The surface this nanobody covers is a patch of helices and loops on a thioredoxin-like fold domain-containing protein from Gammaproteobacteria, where exposed hydrophobic side chains mingle with polar and charged ones.

Target sequence: MSDLIEIYSASHCPHCSAATERIRDWLADVDFELQRHNVLDDIDRAVVLGIRQTPALVINGRLVHQGPITEKHLQRLLTQQPWRD

Starting nanobody: QVQLVESVGGLVQPGDSLRLSCAASGPNYRSLILAWFRQVPGKEREFVSHILGSRFINYADSVEGRFTISRDSAKRTVYLQMNTLAPEDTAAYYCAAIRPLTSPYLTEEDVLSWGQGTLVTVSS

Predicted complex (target, then binder):
Amino acid sequence: MSDLIEIYSASHCPHCSAATERIRDWLADVDFELQRHNVLDDIDRAVVLGIRQTPALVINGRLVHQGPITEKHLQRLLTQQPWRD
Amino acid sequence: QVQLVESVGGLVQPGDSLRLSCAASGPNYRSLILAWFRQVPGKEREFVSHILGSRFINYADSVEGRFTISRDSAKRTVYLQMNTLAPEDTAAYYCAAIRPLTSPYLTEEDVLSWGQGTLVTVSS
């Protein structure tokens, strides 16, 4: 089962298309499912997820980031701290 | 279930290079973090490097600049190129498969599979 990455945008979010393309490029050889969603298509879900800013990144059903995202921040979200035991 | 098989390690001299490989089988290989850990007998296992996809790469400070992690998706294999080896690099090296998580830390429960380990000895 592949991990699901959802990018939430709004109709008038000029930075959202660029963010989606950068995330798609960064994940080109990782076998994740990538979906783009418009907040206005399901406002109740956006509220439940806690989305207050776009672009918003939801990984496996949990909101993990809102606003502009960098490759380094995505790396931290996906790969965790390497040693805790 | 992903299964991991490491290459044979070796006995080398200081300054030598050695390349380890780890062949992965099983589902979801491309969506897993592949990692190298090492363990000196009597000490805790320590992180060496990990890779997700082809570009999400990290190294422990002690090996950065000397070791390089890479992967070949067609062969389902991850590599650790170890250059400028020193006696302190002597350890059992383990390949690991880790589910990507949003948690800020890694525990043993996060590791889906370990390889059996392979010994690298750098003579003093």

Every structure and every change in binding here is computed, not measured. Numbering runs sequentially along each chain, without an antibody scheme. Target residues are called so, and all others are the binder's. Each design is built from and compared with the best so far, the incumbent.

Problem: If Y29F and L34M are made in CDR1, would you predict a stronger or weaker binder?

Solution: Neither; the prediction is comparable. Neither position holds steady contact with the target before or after, which may be why these conservative swaps matter little. The starting design remains the incumbent.

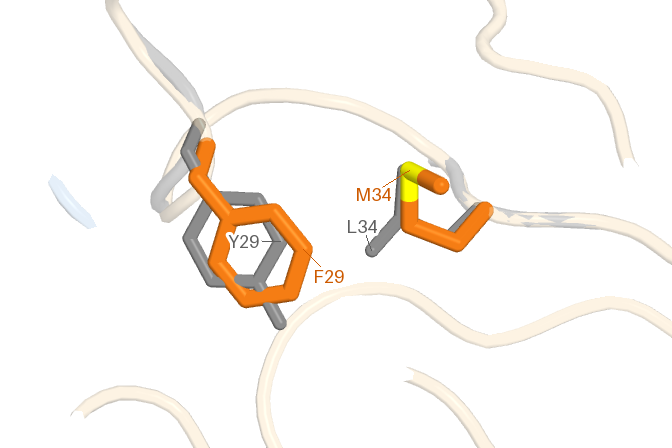
Y29F and L34M, with old side chains gray and new ones orange; target residues, blue in these close-ups, are too distant to draw here. In every panel, a dashed line is a polar contact in that particular model; the text follows the consensus of the predictions, so the two can differ.

Problem: Could you check whether S31F in CDR1 with R99L in CDR3 gives the target a stronger predicted partner?

Solution: No, a far weaker one. S31 lies against target D31 and F32, and R99 forms a salt bridge with target D3. The variant cannot be placed reliably, so crowding by phenylalanine and loss of the charge pair are only candidate explanations.

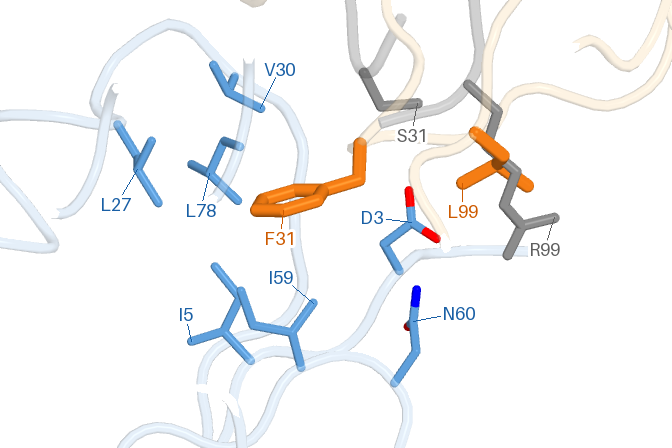
S31F and R99L, with target D3, L27, V30 and L78.

Problem: Do F56R in CDR2 and L106F in CDR3 make the modelled binder stickier?

Solution: No, far less sticky, and its position becomes uncertain. F56 nestles among target W26, L27, Q75 and L78, while L106 only grazes target Q80 through D85. A charge plausibly suits the greasy site around F56 badly, though L106F could also contribute.

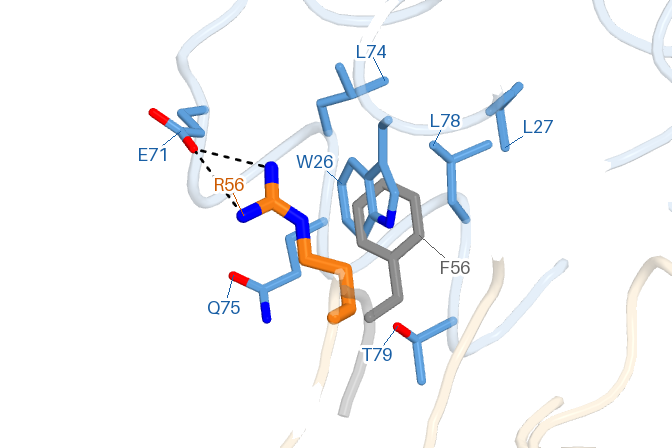
F56R, with target W26, L27, Q75 and L78.

Problem: What does I33V in CDR1 do to predicted binding?

Solution: Nothing notable. Valine, one carbon smaller, still rests on target T79. H50 gains a hydrogen bond to target Q81, while N58 loses its bond to target Q75 and F47 leaves target W83. These changes may offset each other, and the incumbent stays.

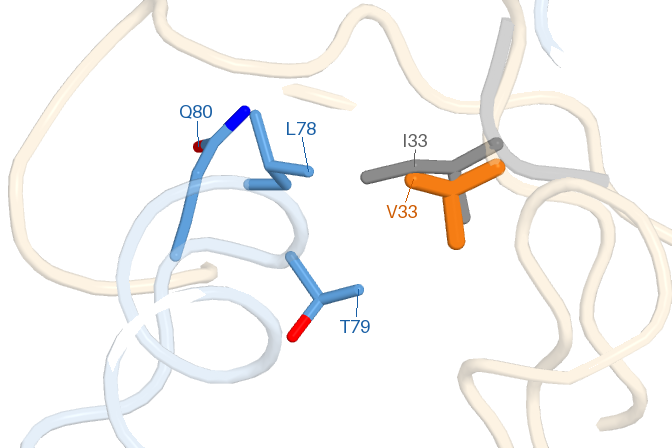
I33V, with target L78, T79 and Q80.

Problem: Do L101F and Y105R in CDR3 damage predicted binding?

Solution: They don't; it is stable. L101 hardly reaches the target, whereas phenylalanine meets target D3, L27, I59 and L78. However, Y105's packing against target R84 becomes a close approach of positive charges, and I33 and P100 lose contacts. Gains and losses perhaps cancel, and neither swap is kept.

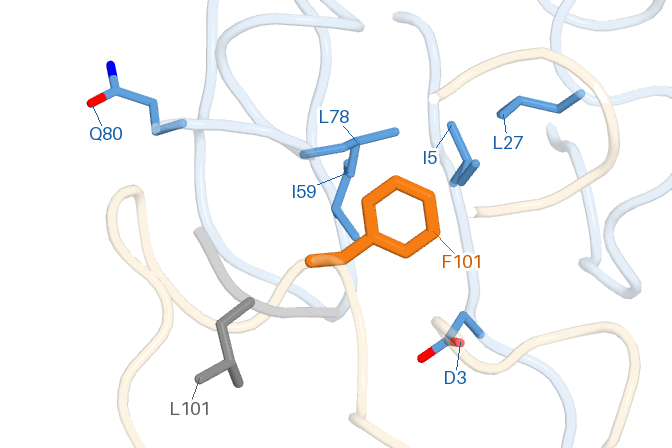
L101F, with target D3, L27, I59 and L78.

Problem: With N28R in CDR1 and G53L in CDR2, would you expect a stronger or weaker binder?

Solution: Weaker, by prediction. N28 only brushes target M1 and S2, and G53 skims target D29 and V30. Both swaps add bulk, but without a dependable model of the complex, contacts cannot assign the blame.

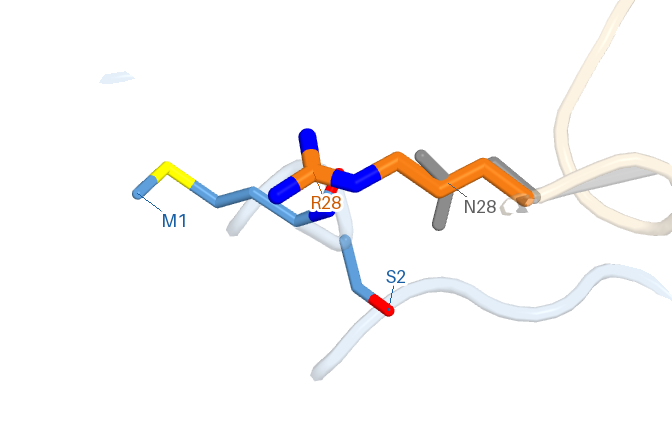
N28R laid onto the earlier pose, with target M1 and S2.

Problem: Could you check whether G53L alone gives the target a stronger predicted partner?

Solution: No, a far weaker one, again without a settled position. This swap is therefore enough to do harm. Glycine may leave necessary room beside target D29 and V30, or allow a backbone turn that leucine resists.

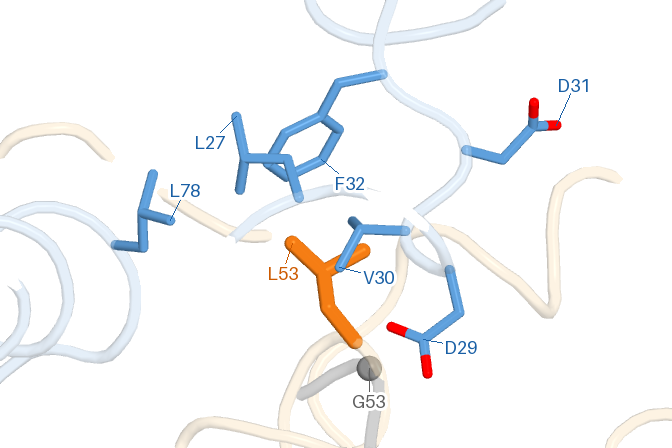
G53L laid onto the earlier pose, with target D29, V30, D31 and F32.

Problem: Do S31T in CDR1 and D110A in CDR3 make the modelled binder stickier?

Solution: No, about equally sticky. Threonine keeps serine's contact with target D31 but not F32, and alanine gives up D110's faint touch on target Q80. Neither lost contact seems important, and the incumbent stands.

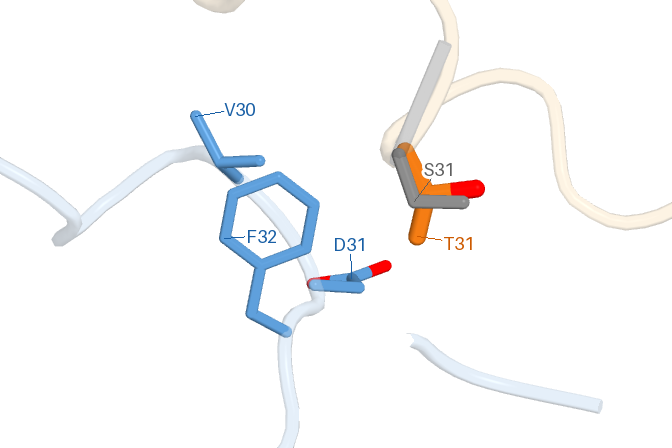
S31T, with target V30, D31 and F32.

Problem: What do R55G in CDR2 and L106F in CDR3 do to predicted binding?

Solution: They weaken it, leaving no trustworthy placement. Glycine removes a side chain that leans on target W26 and pairs with target E71. Yet L106F, at the interface's fringe, appears in the weakened F56R design too, so either swap could be responsible.

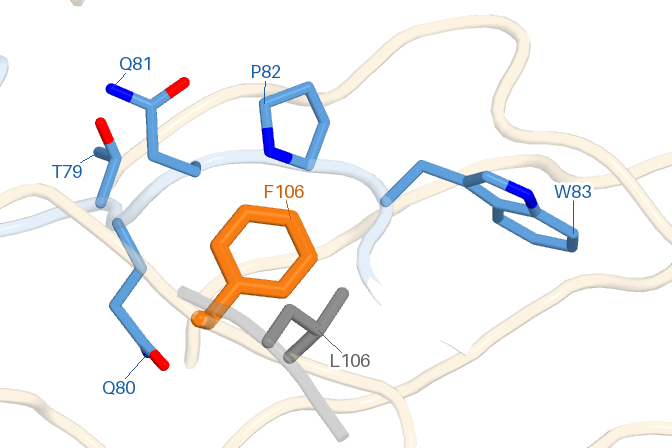
L106F laid onto the earlier pose, with target Q80, Q81, P82 and W83.

Problem: Do I57R in CDR2 and P100I in CDR3 damage predicted binding?

Solution: They don't; it holds steady. Position 57 hydrogen-bonds to target Q75 through its backbone, which arginine does equally well. Position 100 trades target F32 for target D3 and L78. Hydrogen bonds come and go elsewhere, and neither swap is adopted.

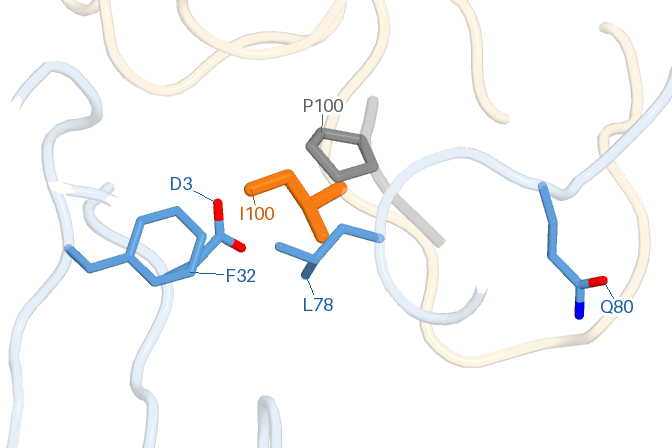
P100I, with target D3, F32 and L78.

Problem: If H50Y is made in CDR2, would you predict a stronger or weaker binder?

Solution: Stronger. Histidine rests against target T79; tyrosine keeps that contact and adds hydrogen bonds to target Q75 and T79. Its longer, hydroxyl-tipped ring appears to suit these polar helix residues. F56 also reaches target V30, although N58 loses its bond to target Q75 and S54 its backbone bond to target D29. This design becomes the incumbent.

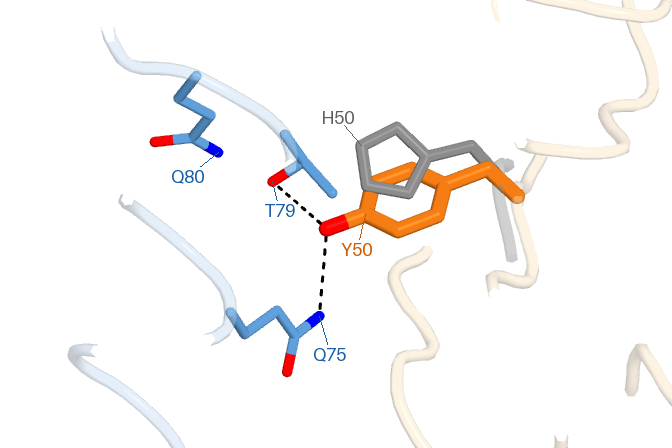
H50Y, with target Q75, T79 and Q80.

Problem: Could you check whether R55H in CDR2 with P100R in CDR3 gives the target a stronger predicted partner?

Solution: Yes, a far stronger one, in a shifted pose. Histidine stays against target W26 but gives up the salt bridge to target E71. Where proline touched target F32, R100 now hydrogen-bonds to the backbone of target Q80 and Q81, lies along target R84 and forms a salt bridge with target D85. The backbones of R99 and L101 bond to target Q81 and T79 respectively, while S31 loses its contacts and Y50 its bond to target T79.

Arginine's reach and charge plausibly anchor the new arrangement, but neither swap is tested alone. Both enter the incumbent.

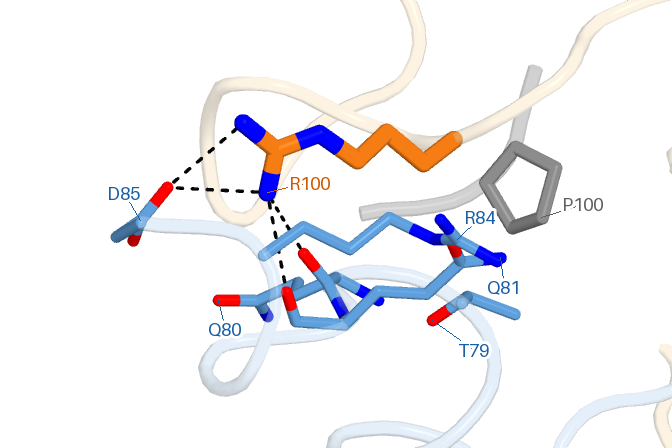
P100R, with the old binder laid onto the new pose, and target Q80, Q81, R84 and D85.

Problem: Do I57F in CDR2 and R99L in CDR3 make the modelled binder stickier?

Solution: No, about equally sticky, so neither is kept. In this pose both positions bond through their backbones, 57 to target Q75 and 99 to target Q81. Those bonds survive, which probably explains the tolerance.

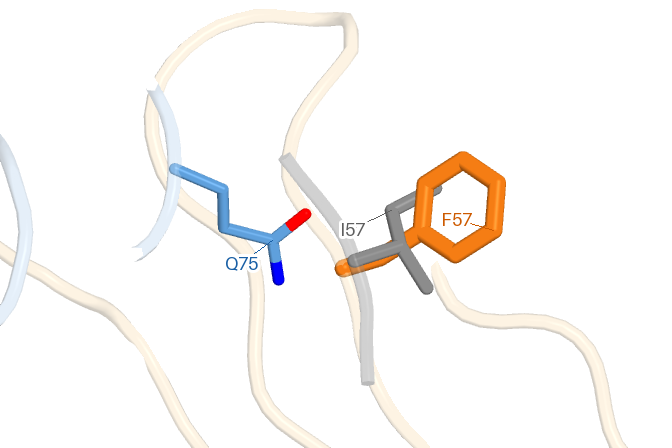
I57F, with target Q75.

Problem: What does G53K in CDR2 do to predicted binding?

Solution: It weakens it greatly, and no convincing pose emerges. Lysine might seem a match for nearby target D29, but it fares as leucine did. That points to space or backbone shape as the constraint.

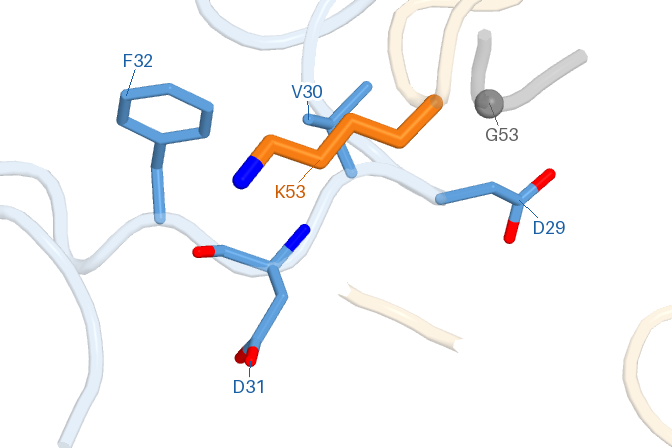
G53K laid onto the earlier pose, with target D29, V30 and D31.

Problem: Do Y50H in CDR2 and L101P in CDR3 damage predicted binding?

Solution: They do, severely, and the placement becomes unreliable. The reversion removes the tyrosine that bonds to target Q75. Proline, rigid and lacking an amide hydrogen, may disrupt L101's backbone pairing with target T79. Their shares cannot be separated.

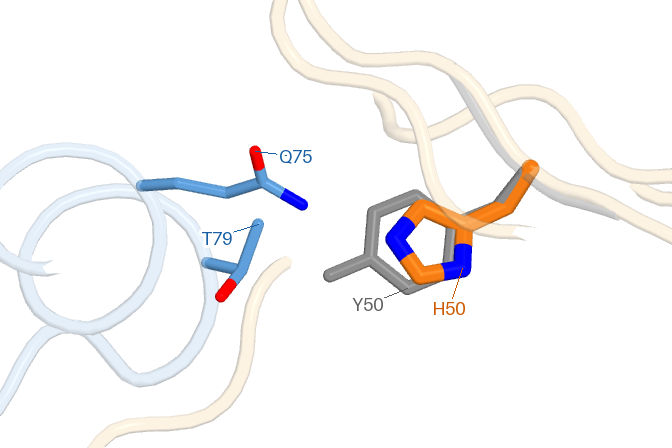
Y50H laid onto the earlier pose, with target Q75 and T79.

Problem: With S54D and F56L in CDR2, would you expect a stronger or weaker binder?

Solution: Far weaker, by prediction. Serine's hydrogen bond to target D29 gives way to neighboring negative charges. Leucine retains target W26, Q75 and L78 but loses phenylalanine's reach to target V30, E71 and L74. Repulsion and a less well filled hydrophobic site could both contribute.

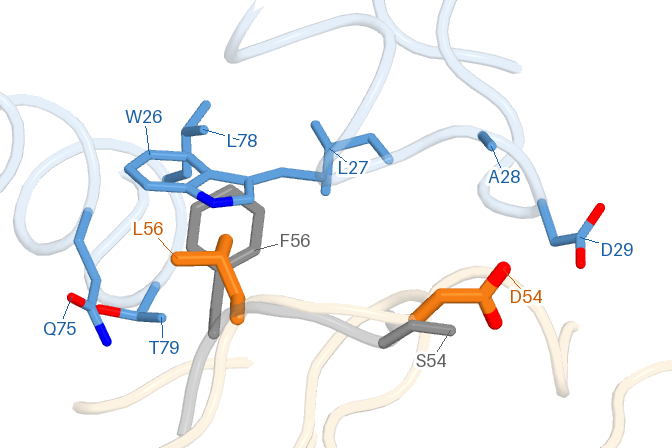
F56L and S54D, with target W26, D29, Q75 and L78.

Problem: Could you check whether L101S in CDR3 gives the target a stronger predicted partner?

Solution: No, a weaker one. The backbone bond to target T79 persists, but leucine's packing against that residue disappears. Serine is apparently too small to cover it, so the side chain matters here as well.

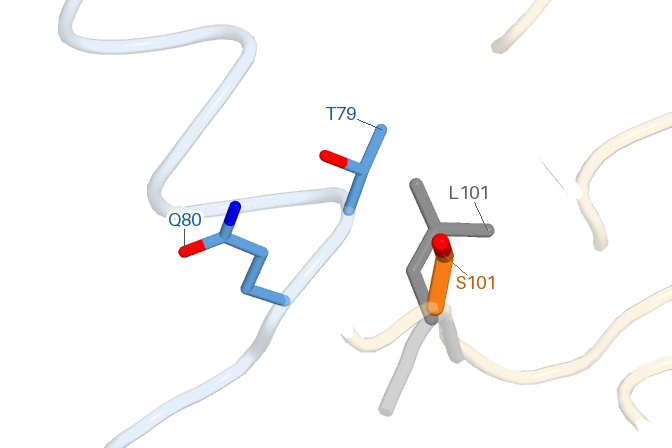
L101S, with target T79 and Q80.

Problem: Do S54L in CDR2 and L101Y in CDR3 make the modelled binder stickier?

Solution: Yes, stickier. Leucine gives up serine's hydrogen bond to target D29, but lies against target A28 and D29 and pairs backbones with target A28. Tyrosine preserves both the bond and the packing at target T79. Meanwhile R30 and framework R71 form salt bridges with target D29, and framework S73 touches it. The visible gains cluster around position 54, though neither swap is isolated. Both join the incumbent.

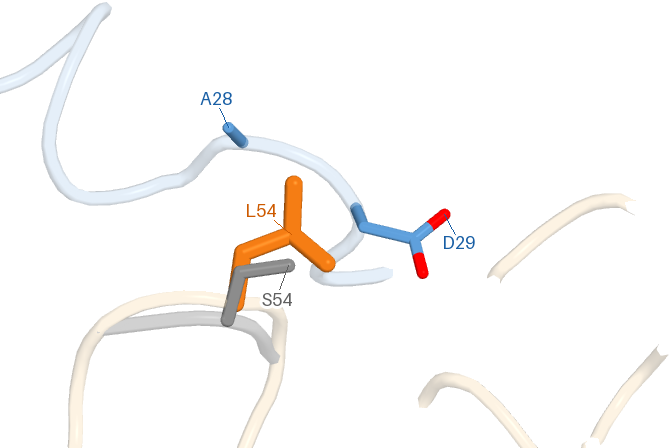
S54L, with target A28 and D29.

Problem: What do R30L in CDR1 and Y101F in CDR3 do to predicted binding?

Solution: They weaken it. Leucine cannot keep R30's salt bridge to target D29; R71's bridge goes too, as do L54's contacts with target A28. Phenylalanine retains tyrosine's contacts with target T79, making the lost charge the likelier, though unproven, cause.

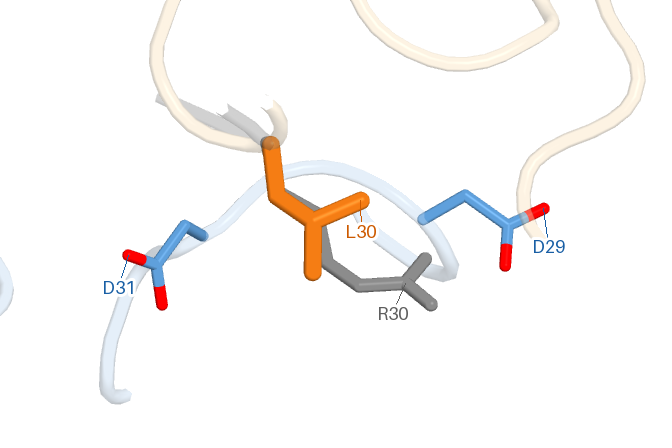
R30L, with target D29 and D31.

The best design carries H50Y, S54L, R55H, P100R and L101Y. It is predicted to bind far better than the start, with a confidently modelled interface.

Final sequence: QVQLVESVGGLVQPGDSLRLSCAASGPNYRSLILAWFRQVPGKEREFVSYILGLHFINYADSVEGRFTISRDSAKRTVYLQMNTLAPEDTAAYYCAAIRRYTSPYLTEEDVLSWGQGTLVTVSS

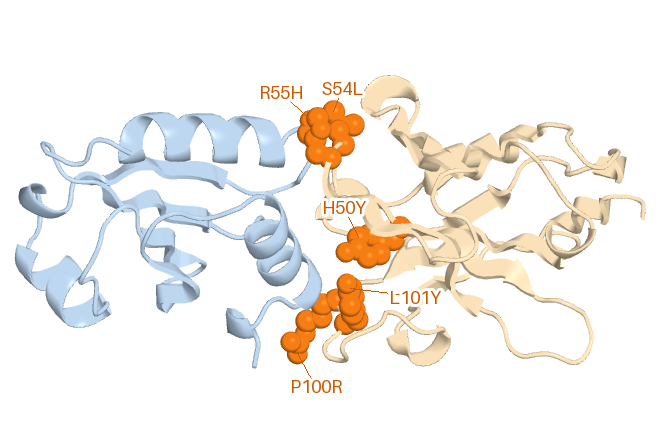
The final complex, target pale blue and binder pale orange, with side chains that differ from the start as orange spheres.

For this target, the predictions favor phenylalanine at binder position 56, against target W26, V30, L74 and L78, with histidine at 55 also meeting target W26. They favor tyrosine at 50 to bond with target Q75, and a substantial side chain at 101 to cover target T79 while the backbones pair. Arginines suit the acidic loop residues, with R100 reaching target D85 and R30 and R71 flanking target D29, beside leucine at 54. Positions 57 and 99 work through their backbones and look tolerant.

The predictions argue most directly against replacing G53 with a large residue or shrinking 101 to serine. From paired swaps, they also caution against a negative charge at 54, arginine or leucine at 56, proline at 101, phenylalanine at 106 and loss of the charge at 30.